# Side-chain variants of a minibinder against the HD domain of ribonuclease Y

The site considered here, on the HD domain of ribonuclease Y from Fusobacterium nucleatum subsp. nucleatum, poses a mixed chemical problem. Its helices expose mostly aliphatic side chains, while an adjoining loop carries glutamates and other polar groups. A binder has to cover the nonpolar surface while compensating any polar group that it shields from water.

Target sequence: VLTHSIEVAKIASTMAAEIGANVELAKRGGLLHDIGKVLVNEIETSHAIVGGEFIKKFGEKQDVINAVMAHHNEVEFETVEAILVQAADAVSAS

Starting binder, 89 residues: DFDKMMAELKKINDKFGNKKMSAKNKKKMAKEAKKVMKKYGVSEAAQEIIVNFMKLGLRKYKGDKKKQDAIFDMMTRLLRRILELFAAN

A model of the two together, with the target as the first chain:
């Protein structure tokens, strides 16, 4: 989980820099996107929702929360950077 | 080729530019865009990403062609980059 999340953060931040988007938002969204996997062990594939709710409890900014919650298409994307996290995740898995 | 595919996607984007992004219109636009990208051999993962960009631009900037075009241009650069990254793997 950690190694994958670091790779996603790197890819997302690089893409953000290339297209003129918010590099720090993309990086942080990528780093945190799978945090729900360490919180849920029983089943649900909604680690994106659980992870987003978790970081929301700790006062995280909404744009970061959205990037985490939206990366499996379960909620609407609110920013370009949230989409970059999804893209980086897909590239990392390929 | 890439330029041809992007021209087709641009037509779809422009077609929906003044429409409300209702659930019906989002589905219709996504289906049309994915059909184009599938014809050019774009992976399903990349198709989903591009559809999400189109949805965002059309939803946030309904009727604002200048901003819709700006989002489309960002998407174009991202898709080139994504295809390059998938090819490197």
């Amino acid at each position: 989980v950690l190694t994958h999340s670091i790779e996603v953060a790197k890819i997302a931040s690089t893409m953000a820099a290339e297209i003129g988007a918010n590099v720090e938002l993309a990086k942080r969204g990528g780093l945190l996107h799978d945090i729900g996997k360490v919180l849920v062990n029983e089943i649900e594939t909604s680690h994106a929702i659980v992870g987003g709710e978790f970081i929301k409890k700790f006062g995280e900014k909404q744009d970061v929360i959205n990037a985490v919650m939206a990366h499996h298409n379960e909620v609407e994307f609110e920013t370009v950077e949230a989409i970059l996290v999804q893209a980086a995740d897909a590239v990392s898995a390929s | 080729d890439f330029d041809k595919m992007m021209a087709e996607l641009k037509k779809i984007n422009d077609k929906f530019g003044n429409k409300k992004m209702s659930a019906k219109n989002k589905k219709k636009m996504a289906k049309e865009a994915k059909k184009v990208m599938k014809k050019y051999g774009v992976s399903e993962a990349a198709q989903e990403i591009i559809v999400n960009f189109m949805k965002l631009g059309l939803r946030k900037y309904k009727g604002d062609k200048k901003k819709q075009d700006a989002i489309f241009d960002m998407m174009t650069r991202l898709l080139r980059r994504i295809l390059e990254l998938f090819a490197a793997n």

All structures and outcomes here are computed predictions, and none is an experimental measurement. Each variant is built on the incumbent, the best design so far, and compared with it. Target residues are always labelled as such; all others belong to the binder.

## Variant 1

R59Y, M74W and I82V together are far inferior to the starting design by the score. In the incumbent, R59 forms a salt bridge with target E76 and a hydrogen bond to the backbone of target F77, M74 rests on target I19 and V80, and I82 grazes the surface. The variant yields no reliable complex, so lost charge pairing and crowding by tryptophan are only possible causes.

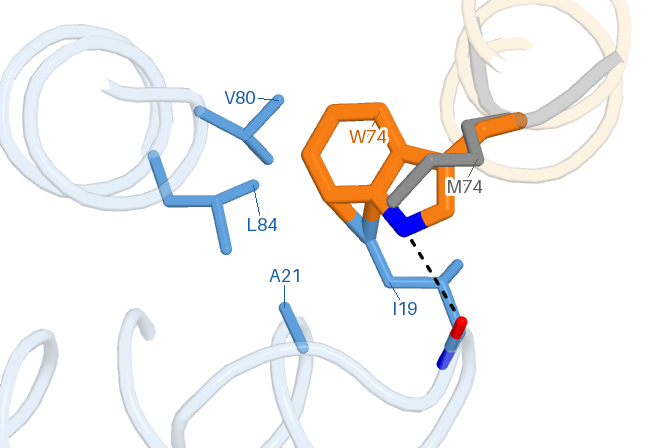
M74W beside target I19, A21, V80 and L84, with the old side chain gray, the new one orange and target residues blue. In every panel, a dashed line is a polar contact in that particular model; the text goes by what most predictions agree on, which may be fewer bonds.

## Variant 2

The pair N52V and R59K is far inferior by the score. N52, in helix 3, ordinarily hydrogen-bonds to target N73 and Q86 while lying against target F77 and I83. Valine cannot make those bonds, and lysine keeps the charge of R59 with fewer hydrogen-bond donors. Either change could matter, but the binder cannot be placed with confidence.

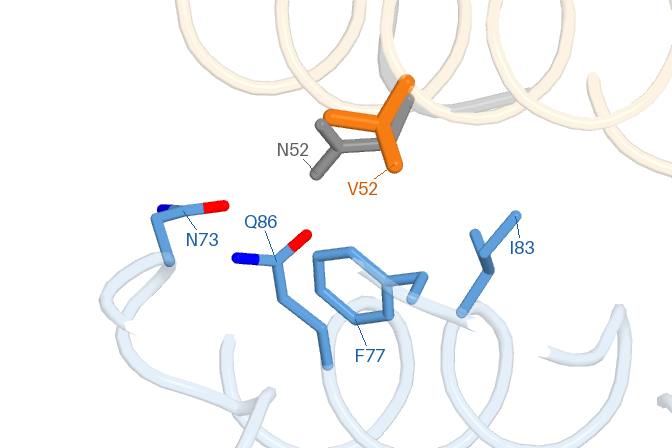
N52V with target N73, F77, I83 and Q86.

## Variant 3

By the score, I49L alone is inferior. Both isomers touch target A87, but N52 loses its bond to target N73, and L85 and F86 lose contact with target V91 and A90, respectively. Although M74 gains target A21, moving the side-chain branch seems to unsettle the fit well beyond position 49.

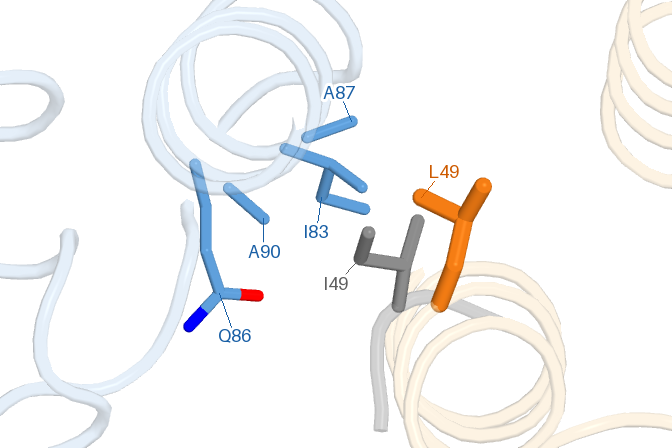
I49L with target I83, Q86, A87 and A90.

## Variant 4

Combining K26S, L56W and R59F gives a far inferior score. The mutations remove both salt bridge partners of target E76, K26 and R59, and put a bulky indole where L56 fits against target E78, T79, V80 and I83. No dependable binding geometry emerges to separate the effects of charge and size.

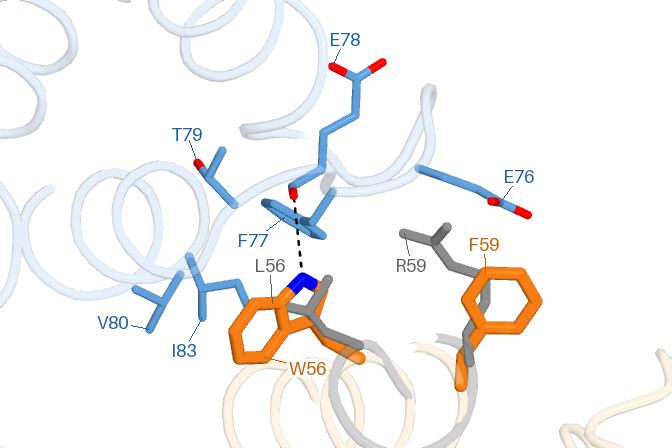
L56W and R59F with target E76 through V80 and I83.

## Variant 5

With F53Y, R59I and R77F, the design is inferior by the score. Y53 keeps the ring's contacts with target V80 and I83. However, I59 gives up the bonds to target E76 and F77, and F77 of the binder loses the arginine's hold on target I19, including a backbone hydrogen bond. The arginine losses are plausible causes, though neither is isolated.

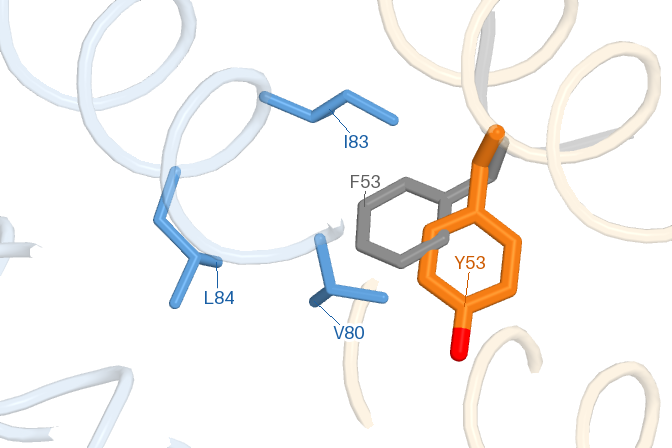
F53Y with target V80, I83 and L84.

## Variant 6

E48S, I49H and L85M are jointly inferior by the score. Serine loses the hydrogen bond from E48 to target N73. H49 touches target Q86 as well as A87, and M85 stays on target V91, but F86 leaves target A90. A polar imidazole may be a poor cover for an alanine methyl group, although the lost bond could also contribute.

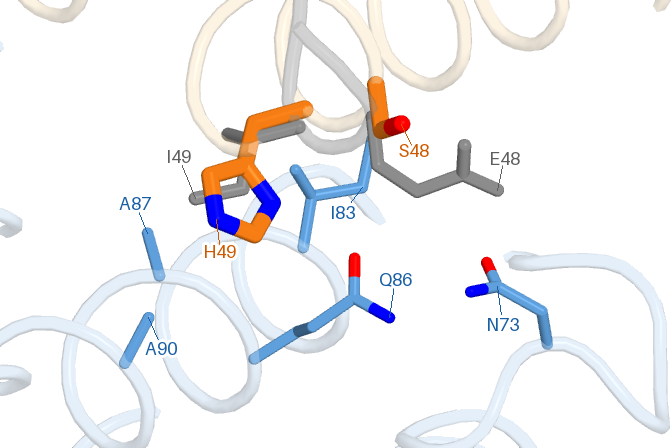
I49H and E48S with target N73, I83, Q86, A87 and A90.

## Variant 7

I71H with F86M is superior by the score, and both pass into the new incumbent. Position 71 only grazes target V80 before and after. F86 spans target A90, V91 and S94, whereas M86 keeps only target V91. Elsewhere, I82 settles onto target A87, while K60 and R77 lose their hydrogen bonds to the target backbone. Flexible methionine may let helix 4 sit more comfortably, but the credit cannot be divided.

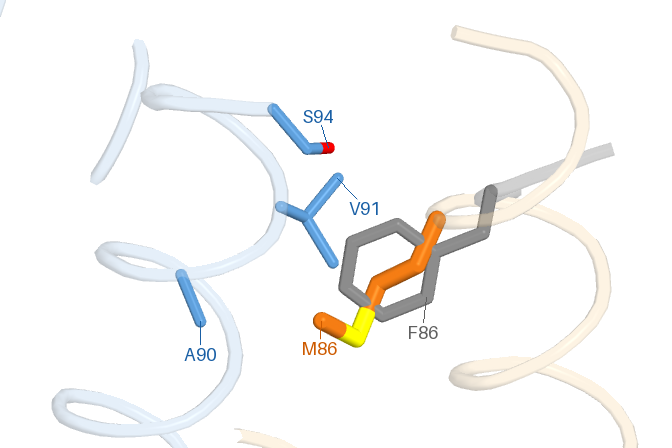
F86M with target A90, V91 and S94.

## Variant 8

The set L78F, I82A and M86R scores as inferior to the new incumbent. F78 adds target A87 to the leucine's contacts with target M15, I19 and L84, but neither A82 nor R86 engages steadily. Target V91 loses its contacts with positions 85 and 86 and its backbone bond to N89, suggesting that the end of helix 4 loosens.

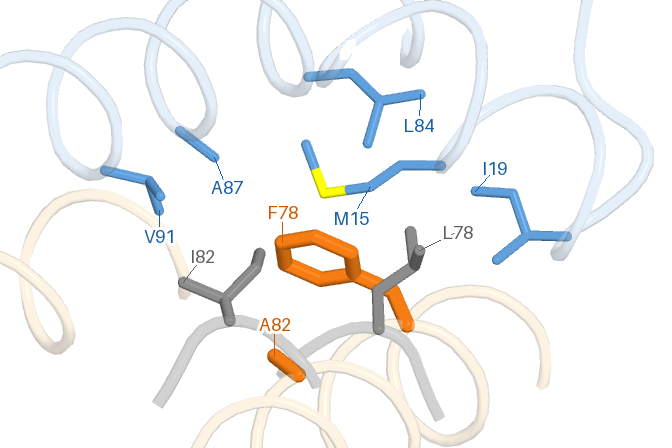
L78F and I82A with target M15, I19, L84, A87 and V91.

## Variant 9

A far inferior score follows L56F, R77W and L85F. F56 and F85 keep the partners of the leucines they replace, and W77 lies on target E18 and I19, where arginine hardly reaches the latter. Meanwhile L78, I82 and M86 lose target L84, A87 and V91, respectively. The larger rings may prop helix 4 away from the nonpolar surface.

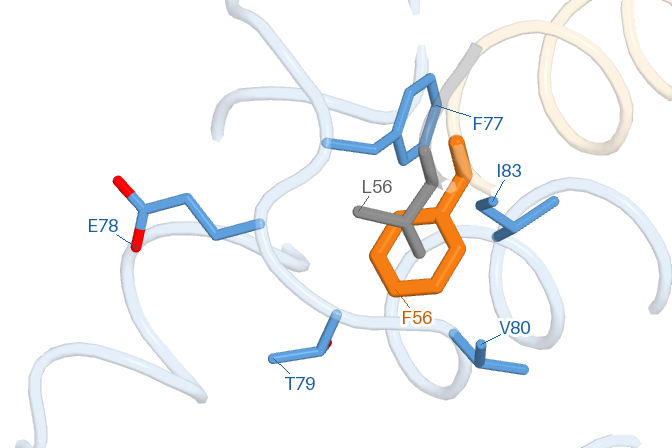
L56F with target F77, E78, T79, V80 and I83.

## Variant 10

I49M, F53N and L85F make a design that is far inferior by the score. In the incumbent, I49 covers target Q86 and A87, F53 target I83, and L85 target V91. Asparagine would bring a polar amide onto a hydrophobic patch, but with no trustworthy complex and two accompanying mutations, that explanation remains tentative.

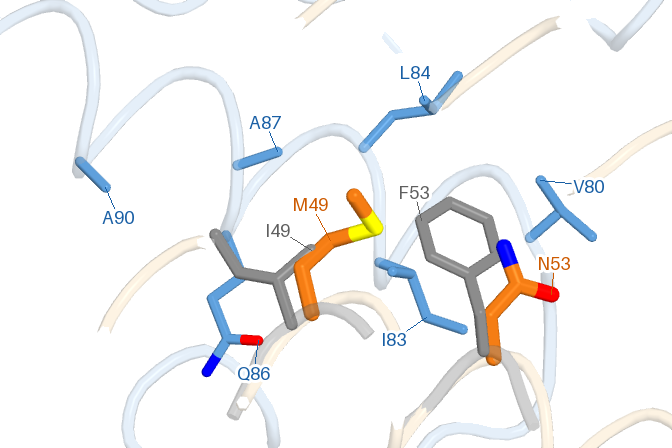
I49M and F53N with target V80, I83, L84, Q86, A87 and A90.

## Variant 11

The single mutation I50G is superior by the score and is carried forward. Neither residue at this helix 3 position makes a lasting target contact. R77 regains its hydrogen bond to the backbone of target I19, while L78 loses contact with that residue. Glycine usually destabilizes helices, and these contacts do not clearly explain the gain; altered packing within the binder is one possibility.

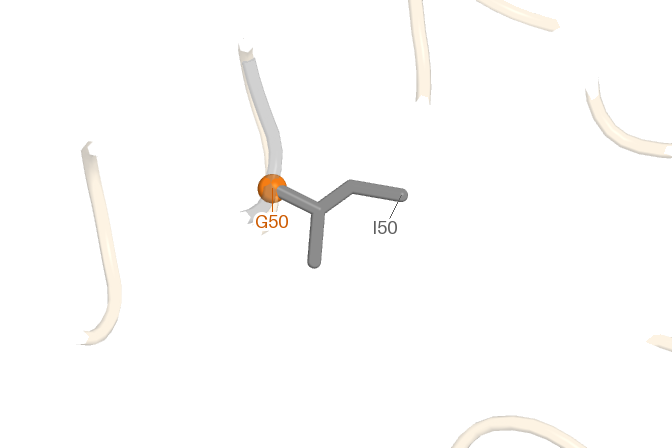
I50G, with no target residue near enough to be drawn.

## Variant 12

Together, A45S, N52L and F53I are far inferior by the score. Position 45 loses a marginal contact with target A90, and I53 keeps target I83 but not V80. L52 still lies on target F77 and I83, yet cannot hydrogen-bond to target N73 and Q86. As in variant 2, removal of the amide is a likely, though unisolated, cost.

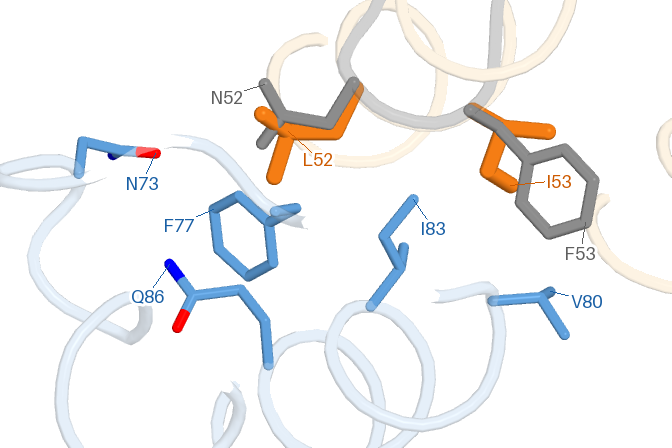
N52L and F53I with target N73, F77, V80, I83 and Q86.

## Variant 13

On its own, I49Y is far inferior by the score. Tyrosine meets target Q86 and A87 just as isoleucine does, while R77 loses its bond to target I19 and L78 regains contact there. These small shifts hardly account for so large a decline. Read alongside I49L, the result suggests that this position depends on the compact, beta-branched shape of isoleucine.

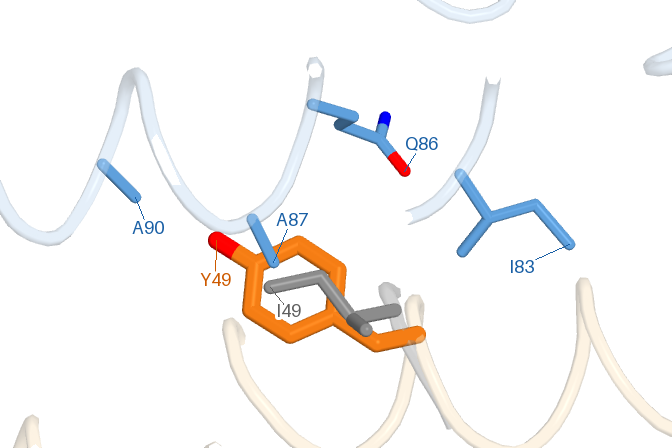
I49Y with target I83, Q86, A87 and A90.

## Variant 14

N18D, K26V and M74K leave the score essentially level, and the incumbent stays. Position 18 remains out of contact, V26 loses the salt bridge to target E76, and K74 merely brushes target I19 and G20 where methionine covers target I19 and V80. R59 also loses its backbone bond, and R77 shifts its own from target I19 to E18. The K26 and M74 contacts appear dispensable, unless the changes offset one another.

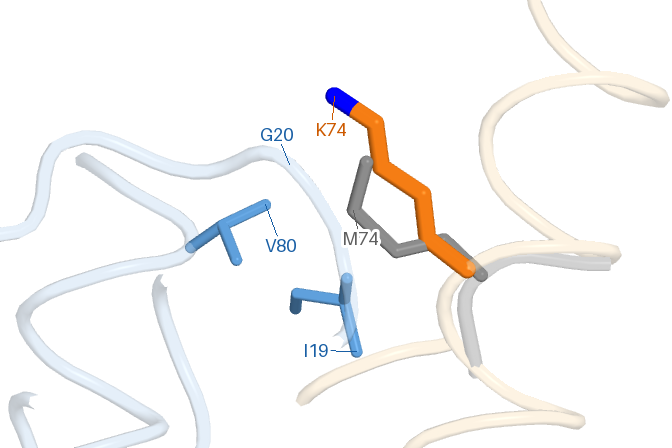
M74K with target I19, G20 and V80.

## Variant 15

F53L is comparable to the incumbent by the score and is not adopted. Leucine retains target I83 and releases target V80, while L78 gains contact with target I19 and R77 loses its bond there. Hydrophobic cover of target I83 therefore seems not to require an aromatic ring.

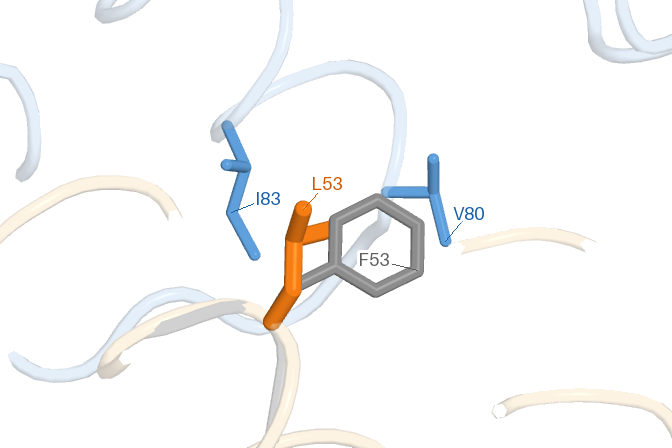
F53L with target V80 and I83.

## Variant 16

S43P, H71I and L78A are superior by the score, and this variant becomes the incumbent. Loop position 43 stays off the target, and position 71, restored to isoleucine, still only skims target V80. L78 presses on target M15 and L84, whereas A78 scarcely reaches target I19 and L84. In helix 3, R59 adds packing against target E76, and K60 recovers its bond to the backbone of target E78. Alanine may ease the fit, or proline may stiffen the loop; the two effects are not separated.

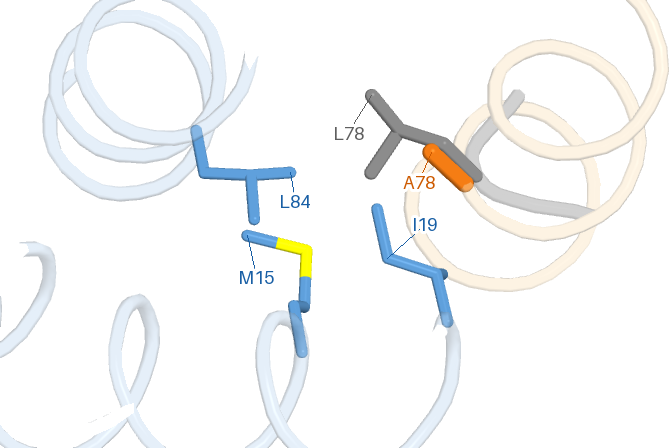
L78A with target M15, I19 and L84.

## Variant 17

By the score, K26E, F53G and R81E are far inferior. Salt bridges from K26 to target E76 and from R81 to target E18 both become close approaches between negative charges. Glycine also removes nearly all the cover that F53 gives target V80 and I83, and R59 loses its bonds to target F77 and E78. Repulsion and lost packing probably both contribute.

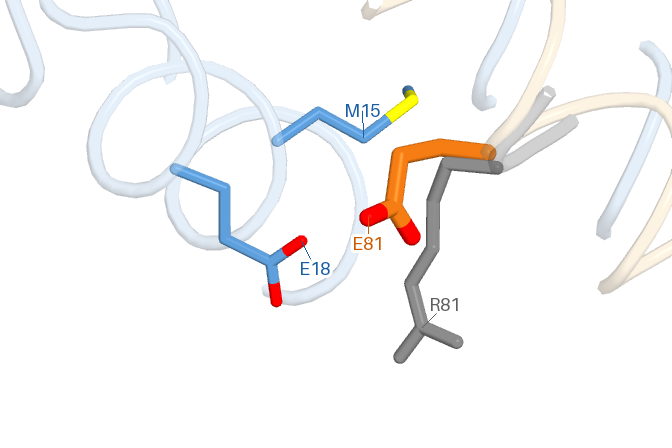
R81E with target M15 and E18.

## Variant 18

With E48Q, F53W and L56Y, the score is about unchanged, and the incumbent is retained. Q48 firms up a marginal contact with target N73, W53 extends beyond target V80 and I83 to I19 and L84, and Y56 keeps the leucine's partners. Against this, R59 and K60 lose their bonds to target E78, and N52 leaves target I83. The added packing may simply balance these losses.

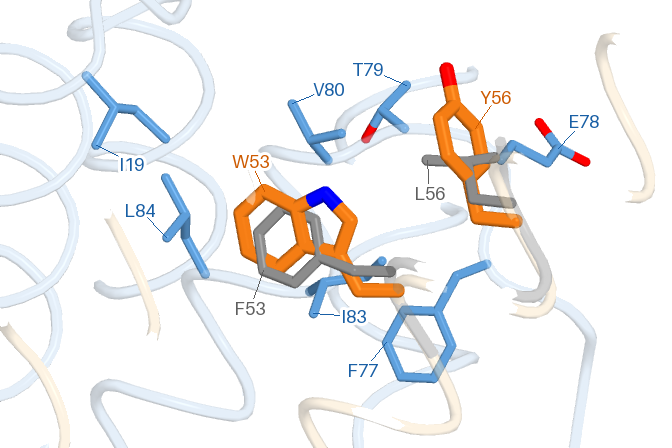
L56Y and F53W with target I19, F77 through V80, I83 and L84.

## The final design and what the target favors

The best design overall is variant 16, which differs from the start by S43P, I50G, L78A and F86M. It is far superior to the start by the score, and its interface is predicted with confidence.

Final sequence: DFDKMMAELKKINDKFGNKKMSAKNKKKMAKEAKKVMKKYGVPEAAQEIGVNFMKLGLRKYKGDKKKQDAIFDMMTRALRRILELMAAN

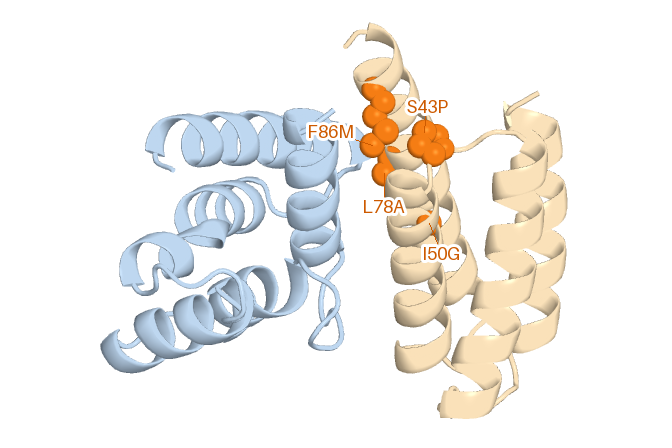
The final complex, with the target pale blue, the binder pale orange and side chains that differ from the start as orange spheres.

On helix 3, the predictions favor isoleucine at 49 against target Q86 and A87, since leucine and tyrosine are each inferior alone. They also favor an amide at 52 for target N73 and Q86, and arginine at 59 for the acidic loop around target E76 and E78, although both preferences rest on combined mutations. Positions 53 and 56 cover target V80 and I83 and appear to need nonpolar bulk, with some latitude in shape.

On helix 4, the favored arrangement is aliphatic: alanine at 78, with I82, L85 and M86 along target A87, A90 and V91. R81 supplies a positive partner for target E18. Positions outside the interface also deserve attention, as the gain from glycine at 50 shows.

The predictions disfavor combinations that place acids beside the target's glutamates, remove the polar groups of N52 or R59, or leave position 53 without a hydrophobic side chain. No variant that introduces a larger aromatic side chain such as phenylalanine, tyrosine or tryptophan is superior, so predicted binding seems to depend more on a close fit with intact polar contacts than on added bulk.